An arginine on a strand, flanked by a tryptophan and a second arginine, marks this site on a TIGR02281 family clan AA aspartic protease from Brevundimonas. The binder is a nanobody, numbered sequentially along its chain. Every structure and outcome here is computed, not measured.

Target: MSGSVSGSAVLAAAVGTSLLAAWGFGALSDKSAQAAAQPVPVVRNSEAATPIQRGPDGHYWARARIGDQPIALLVDTGAAAVVLRPADARVLGLNPETLDYSQSIRTASGMAQAASITLSHVTVAGVEVRDVAALVVQADLPHSLLGMSFLGRLSGFEATPEGLVLKP

Starting nanobody: QVKLQESGGGLVQPGGSLRLSCASSVPLSRIFVMGWYRQAPGKQRELVAGIHGFGSTNYADSVKGRFTISRDDAKNTVFLQMNSLTTEDTAVYYCNAELLEDIDGGDYWGQGTQVTVSS

Predicted structure:
Amino acid sequence: MSGSVSGSAVLAAAVGTSLLAAWGFGALSDKSAQAAAQPVPVVRNSEAATPIQRGPDGHYWARARIGDQPIALLVDTGAAAVVLRPADARVLGLNPETLDYSQSIRTASGMAQAASITLSHVTVAGVEVRDVAALVVQADLPHSLLGMSFLGRLSGFEATPEGLVLKP
Amino acid sequence: QVKLQESGGGLVQPGGSLRLSCASSVPLSRIFVMGWYRQAPGKQRELVAGIHGFGSTNYADSVKGRFTISRDDAKNTVFLQMNSLTTEDTAVYYCNAELLEDIDGGDYWGQGTQVTVSS
Repeated sequence: MSGSVSGSAVLAAAVGTSLLAAWGFGALSDKSAQAAAQPVPVVRNSEAATPIQRGPDGHYWARARIGDQPIALLVDTGAAAVVLRPADARVLGLNPETLDYSQSIRTASGMAQAASITLSHVTVAGVEVRDVAALVVQADLPHSLLGMSFLGRLSGFEATPEGLVLKP
Repeated sequence: QVKLQESGGGLVQPGGSLRLSCASSVPLSRIFVMGWYRQAPGKQRELVAGIHGFGSTNYADSVKGRFTISRDDAKNTVFLQMNSLTTEDTAVYYCNAELLEDIDGGDYWGQGTQVTVSS
């Protein structure tokens, strides 16, 4: 009968950071409260329609994976499509100087010319949509937009106290 | 590996000013949002100010009009200018950043810098 006893005191667990994964702009203030709670963060693709946090500026800012590249987008239900500024198009491997700018669109700073493209995969907050229509604008925009060519492909989206929830 | 390093803390009299810096080991173009948090003894860590990769800023109500967050992309640094300090501003101040590529969350914290407002 061997009854071996492991006698070493286990080292104190490293104090983890106080943050939970999975929040956008509004999560800055939420980090304070959740640091005190220290729950185990579990973010899984099948479980996490992670809410997009509303920033104190009143806007929803999302991180999208487009192909292999992360792109920051302003959620904008008034935009008919995903709209990419030239800098973000370059990150995606496009050459904005060679695109066909045959469309006009209204922007906050006036009318701009745009080139139509298709994004094969766009993932936001754990929700993937394929073959997303997008426009690359021939103008210096301060940010790219997540518009209805993505949002309209969803079964819905809902503003809640936890943020904007995307429903595949 | 992302490293954030705070500096600029110290002892200051009420009504005084300090400027905190948070140097990032990665270009600010990779940052989705950066923020300053503070934790006073016996209190929860609270948001002070945030700045998004696009330059949009936000502030806690307790610091609006007194504190200003800014960024210098050439130096990979975010600043917190703190004016009209009171003893209630005494805390350890932490820099926090979320990267664009960490889409499912995750963030990075600096080690903190002490700010003490005392006569």

Each step mutates the baseline, the best nanobody so far.

## Step 1

How would glycine 50 to serine, histidine 52 to phenylalanine, serine 56 to asparagine and aspartate 104 to glutamate change the interaction? They are predicted to weaken it.

In CDR2, His52 rests on target Phe25 and Ser56 hydrogen-bonds to target Asp57, while Gly50 and Asp104 lack steady partners. The variant cannot be placed reliably, leaving the cause open.

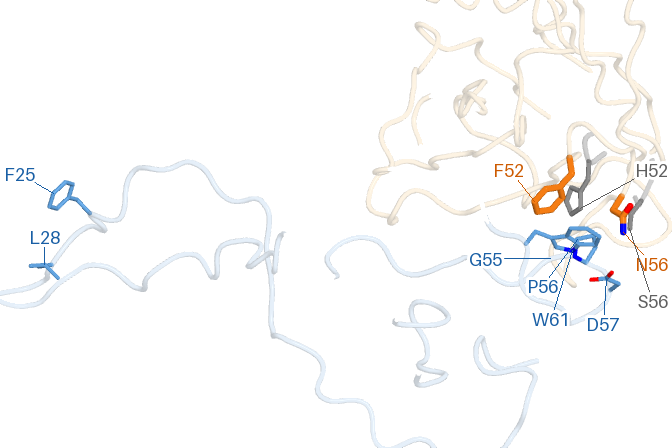
Histidine 52 to phenylalanine and serine 56 to asparagine near target Phe25, Pro56 and Asp57, with old side chains gray, new ones orange and target residues blue. Only one of the repeated predictions is pictured each time, with dashes for its possible hydrogen bonds; the text follows the consensus of the predictions, so the two can differ.

## Step 2

Are phenylalanine 32 to tyrosine and glycine 105 to glutamine favourable? No, they are predicted to be unfavourable.

Phe32, in CDR1, lies against target Trp61, Ala62, Arg63 and Ala72; Gly105 has no stable contact. No dependable pose emerges. The added hydroxyl may suit that patch poorly, or CDR3 may need glycine's flexibility.

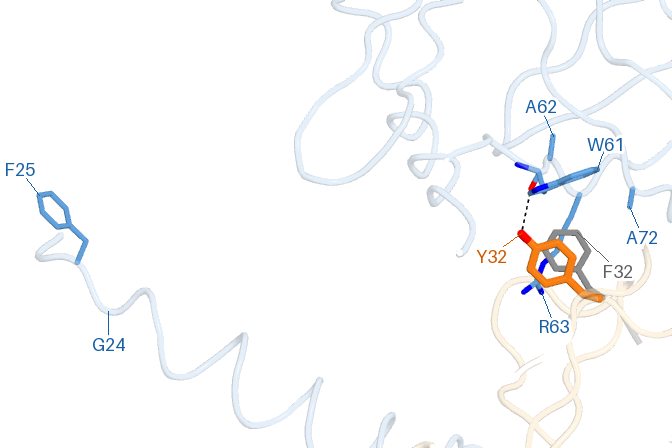
Phenylalanine 32 to tyrosine near target Trp61, Ala62, Arg63 and Ala72.

## Step 3

Would phenylalanine 32 to tryptophan and phenylalanine 54 to tyrosine leave binding unaffected? No, predicted binding rises, and both carry forward.

The pose shifts. Trp32 retains target Trp61, Arg63 and Ala72 but leaves Ala62. Tyr54 keeps target Trp61 but leaves Ala72 and His143. His52 now reaches target Pro56, and Ile103 reaches target Arg63. The broader indole may cover the tryptophan and arginine better, though neither mutation is tested alone.

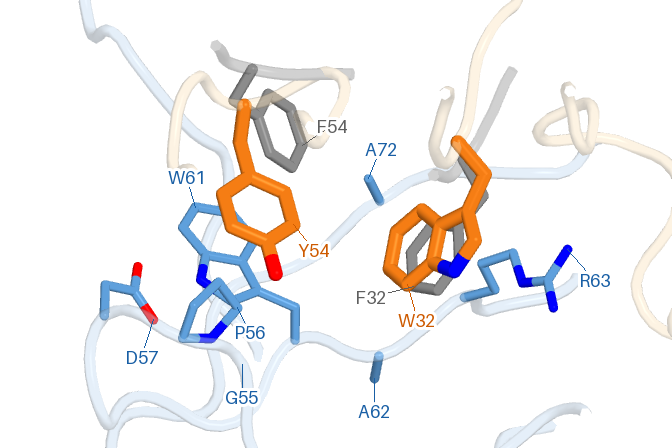
Phenylalanine 32 to tryptophan and phenylalanine 54 to tyrosine near target Trp61, Arg63 and Ala72.

## Step 4

Do tyrosine 54 to lysine, serine 56 to alanine, leucine 100 to arginine and glutamate 101 to methionine make a gain, a loss or neither? A large predicted loss.

The baseline sets Tyr54 against target Trp61, Ser56 against Asp57, and Leu100 and Glu101 against Pro70. The variant's placement is uncertain. It removes a ring and a hydrogen-bonding hydroxyl, and adds positive charge near target Arg63, all plausible costs.

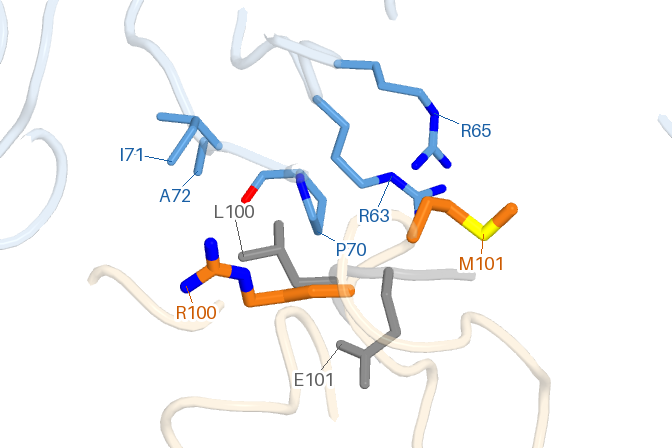
Leucine 100 to arginine and glutamate 101 to methionine, overlaid on the baseline pose near target Arg63, Arg65 and Pro70.

## Step 5

Can I order asparagine 58 to serine, leucine 99 to proline, glutamate 101 to aspartate and aspartate 102 to isoleucine without losing binding? Yes, predicted binding improves, and all join the baseline.

In a shifted pose, Asp101 keeps the contact with target Pro70 and adds a salt bridge to target Arg65. Pro99 preserves the backbone hydrogen bond to target Arg63. Position 102 trades its own backbone bond to that arginine for packing, while Ile103 loses touch with it. Ser58 only grazes target Leu28 and Pro56, where Asn58 leaned on the proline. The salt bridge and a stiffer CDR3 may both help.

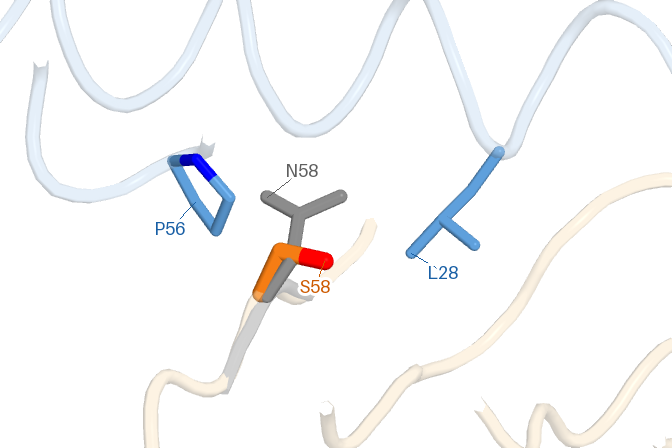
Asparagine 58 to serine near target Leu28 and Pro56, with the old binder overlaid on the new pose.

## Step 6

How would arginine 30 to proline and aspartate 107 to glutamine affect the interaction? They are predicted to weaken it greatly.

Arg30 has no steady partner, but Asp107 forms a salt bridge with target Lys31 that neutral glutamine cannot. Proline could also distort CDR1. No trustworthy pose is available to distinguish these explanations.

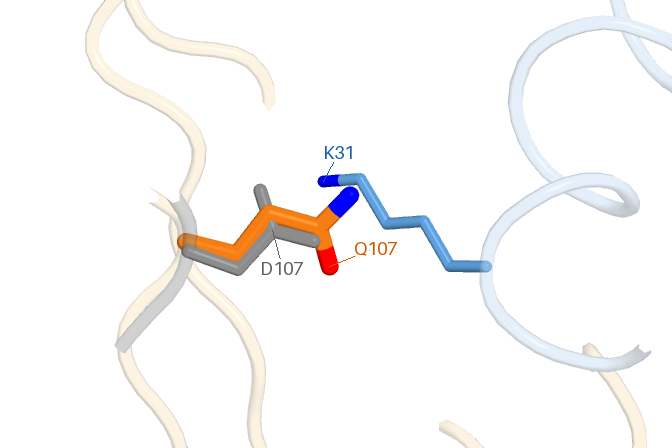
Aspartate 107 to glutamine, overlaid on the baseline pose beside target Lys31.

## Step 7

Could you say whether arginine 30 to valine, tryptophan 32 to asparagine, serine 58 to tyrosine and isoleucine 102 to tryptophan are favourable? No, the prediction is strongly unfavourable.

The variant finds no convincing position. Asn32 probably cannot replace the ring covering target Trp61 and Arg63, and the bulkier residues at 58 and 102 might crowd target Pro56 and Arg63.

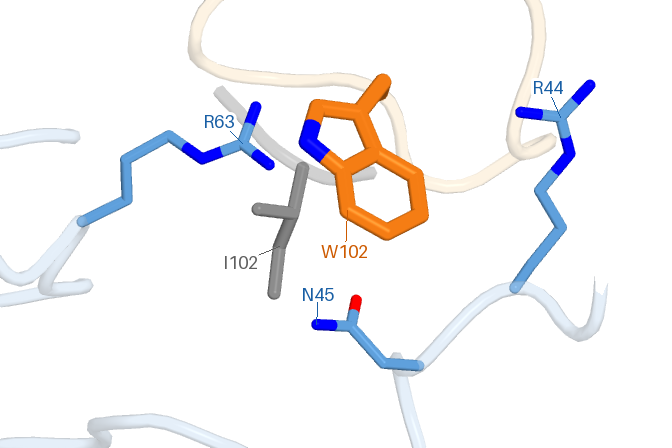
Isoleucine 102 to tryptophan, overlaid on the baseline pose near target Arg44, Asn45 and Arg63.

## Step 8

Is it true that leucine 100 to lysine and glycine 106 to alanine leave binding unaffected? No, predicted binding drops sharply.

Leu100 nestles among target Arg63, Pro70 and Ala72, whereas Gly106 makes no lasting contact. The new pose is unresolved, but lysine would bring positive charge to a largely nonpolar spot beside an arginine, echoing step 4.

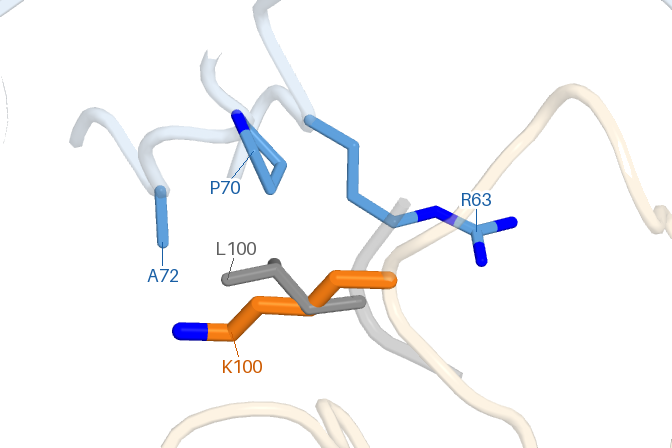
Leucine 100 to lysine, overlaid on the baseline pose near target Arg63, Pro70 and Ala72.

## Step 9

Are valine 33 to leucine and serine 56 to lysine a gain, a loss or neutral? The predicted result is a heavy loss.

Val33 touches target Leu28, and Ser56 touches target Pro56. Both replacements are longer and may fit poorly, even with target Asp57 near the lysine, but there is no reliable pose to check.

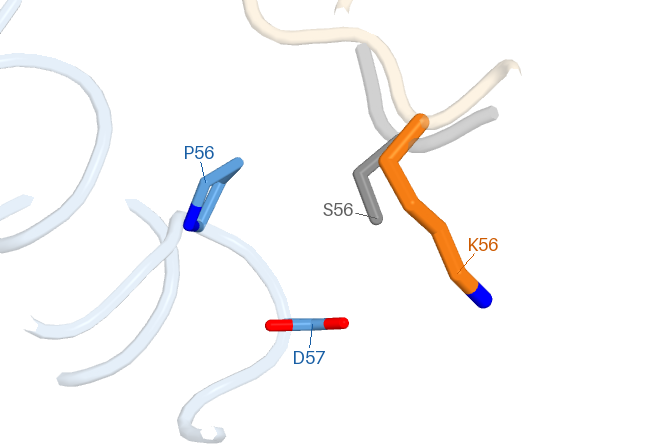
Serine 56 to lysine, overlaid on the baseline pose near target Pro56 and Asp57.

## Step 10

Can I order leucine 100 to tyrosine and aspartate 101 to tyrosine without losing binding? No, binding is expected to fall steeply.

Both original residues meet target Pro70, and Asp101 pairs with target Arg65. The variant has no well-defined pose. It gives up that salt bridge, and adjacent rings may be too bulky here.

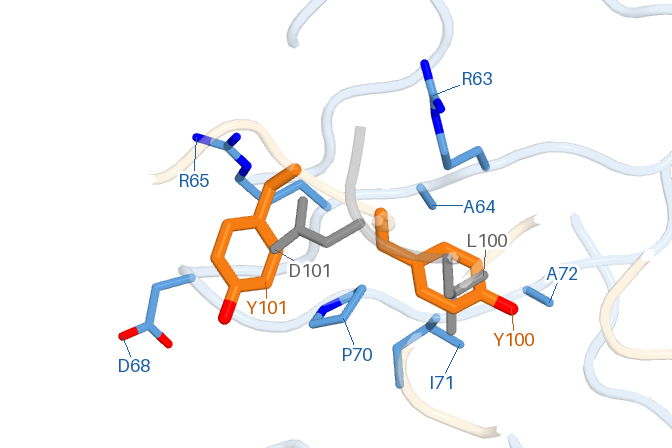
Leucine 100 and aspartate 101, each to tyrosine, near target Arg63, Arg65 and Pro70.

## Step 11

How would serine 56 to tyrosine, tyrosine 59 to tryptophan, proline 99 to aspartate and aspartate 107 to glutamate change the interaction? They weaken it in the prediction.

Tyr56 extends from target Pro56 to Asp57 and Trp61, Leu100 gains target Ile71, and Asp104 pairs with target Arg65. However, Asp99 loses the backbone bond to target Arg63, Glu107 loses the salt bridge to target Lys31, and Trp59 drops a faint contact with target Phe25. The lost polar links seem to outweigh the additions.

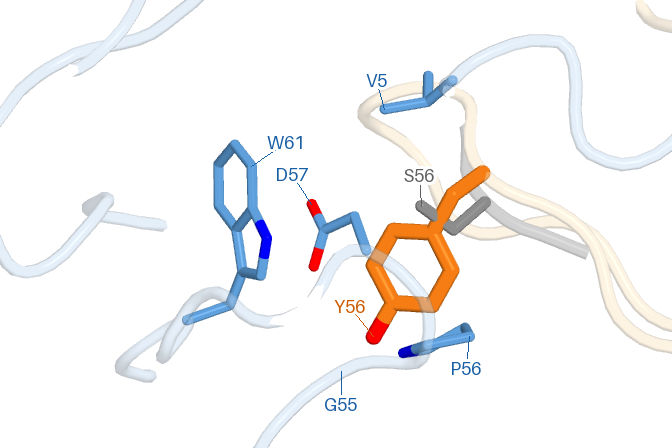
Serine 56 to tyrosine near target Pro56, Asp57 and Trp61.

## Step 12

Are tyrosine 54 to isoleucine and asparagine 96 to arginine favourable? No, they are modelled as unfavourable.

The pose moves, with Ile54 still on target Trp61 and also reaching His143. Asn96 hydrogen-bonds to target Lys31, but Arg96 finds no steady partner. Repulsion from the lysine or loss of the aromatic ring could be responsible.

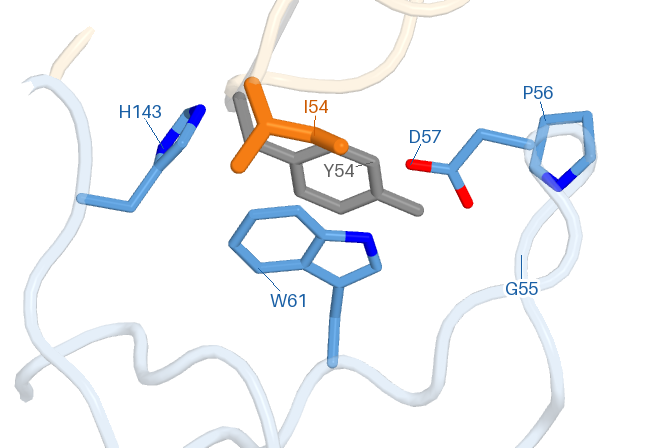
Tyrosine 54 to isoleucine near target Trp61 and His143.

## Step 13

Would histidine 52 to phenylalanine and asparagine 96 to histidine leave binding unaffected? No, computed binding rises, and this becomes the baseline.

Phe52 keeps target Pro56 and adds Leu28, nonpolar partners suited to a phenyl ring. His96 stays against target Lys31 without the hydrogen bond. Leu100 exchanges packing against target Arg63 for a backbone bond to it. Phe52 also appears in step 1, so its companions or the surrounding design evidently matter.

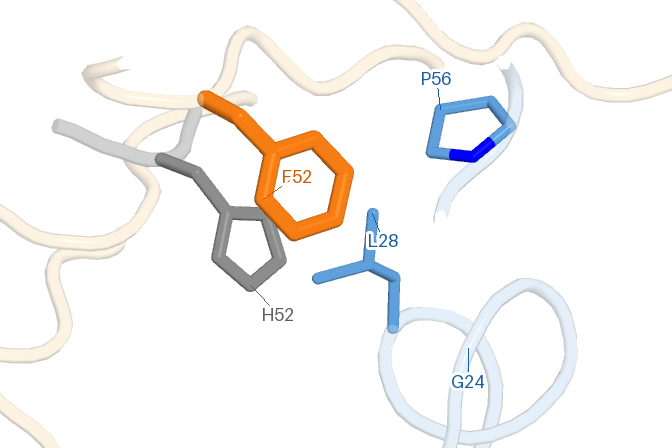
Histidine 52 to phenylalanine near target Leu28 and Pro56.

## Step 14

Do tryptophan 32 to phenylalanine and histidine 96 to asparagine count as gain, loss or neutral? A predicted loss.

Phe32 still meets target Trp61 and Arg63, but Asn96 no longer holds target Lys31. Val33 loses target Leu28, and Leu100 reverts from bonding with target Arg63 to packing against it. Either reversal could be loosening the fit.

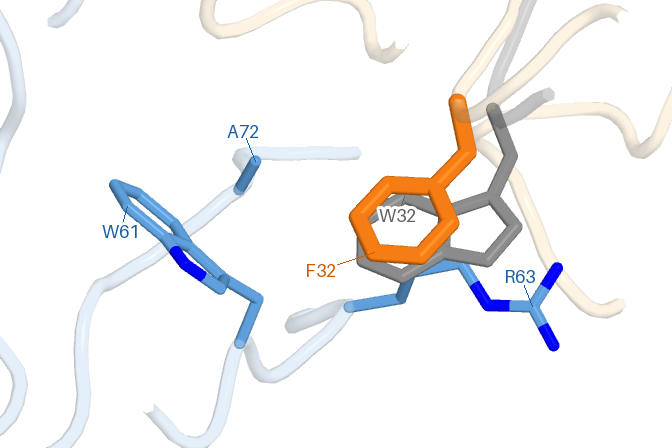
Tryptophan 32 to phenylalanine near target Trp61, Arg63 and Ala72.

## Step 15

Can I order tryptophan 32 to phenylalanine and glutamate 98 to asparagine without losing binding? No, predicted binding falls a long way.

Trp32 and Glu98 both contact target Arg63, the glutamate through a salt bridge. The variant cannot be positioned with confidence. Since Phe32 retains a pose in step 14, losing the charge is the likelier cause of the deeper fall.

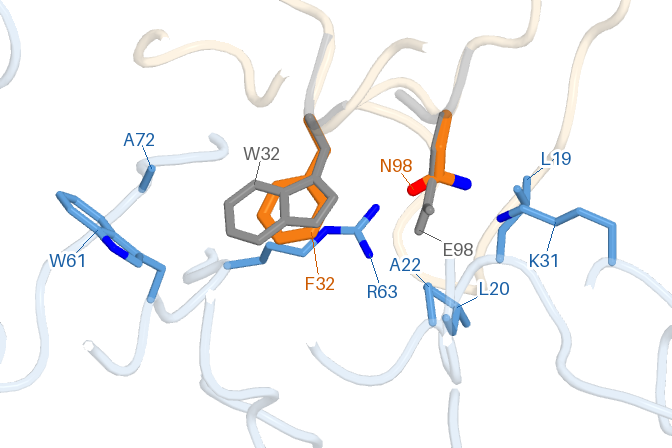
Tryptophan 32 to phenylalanine and glutamate 98 to asparagine, overlaid on the baseline pose near target Lys31, Trp61 and Arg63.

## What the target wants

The best design comes from step 13 and keeps the mutations of steps 3 and 5. It is predicted to bind far better than the start, with moderate confidence in its interface.

Final nanobody: QVKLQESGGGLVQPGGSLRLSCASSVPLSRIWVMGWYRQAPGKQRELVAGIFGYGSTSYADSVKGRFTISRDDAKNTVFLQMNSLTTEDTAVYYCHAEPLDIIDGGDYWGQGTQVTVSS

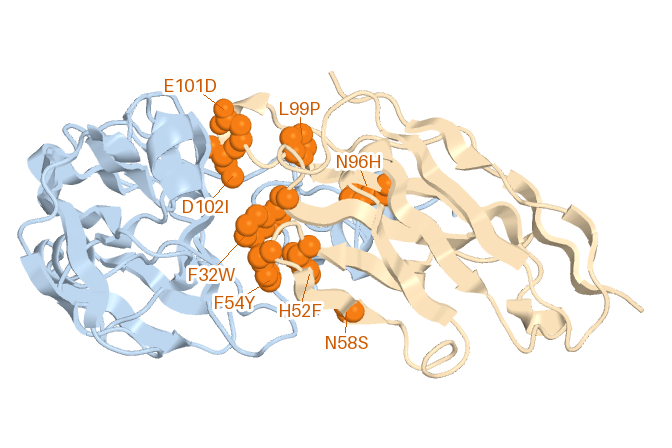
The final complex, with target pale blue, binder pale orange and side chains that differ from the start as orange spheres.

The predictions favor acidic CDR3 residues facing the target's positive charges: Glu98 for Arg63, Asp101 for Arg65 and Asp107 for Lys31. Target Arg63 also takes backbone hydrogen bonds from the binder's Pro99 and Leu100, and packing from Ile102.

Around these, they favor aromatic rings, with Trp32 and Tyr54 on target Trp61, Phe52 on target Leu28 and Pro56, and His96 against target Lys31. A medium-sized nonpolar residue at 100 suits target Pro70, and a small serine at 56 suits target Pro56 and Asp57. Framework Tyr37 and Leu47 support target Leu28.

They disfavor removing those acids, lengthening Asp107, shrinking Trp32, placing positive charge at 96 or 100, and enlarging position 56. Because every step combines mutations, each single preference remains an inference.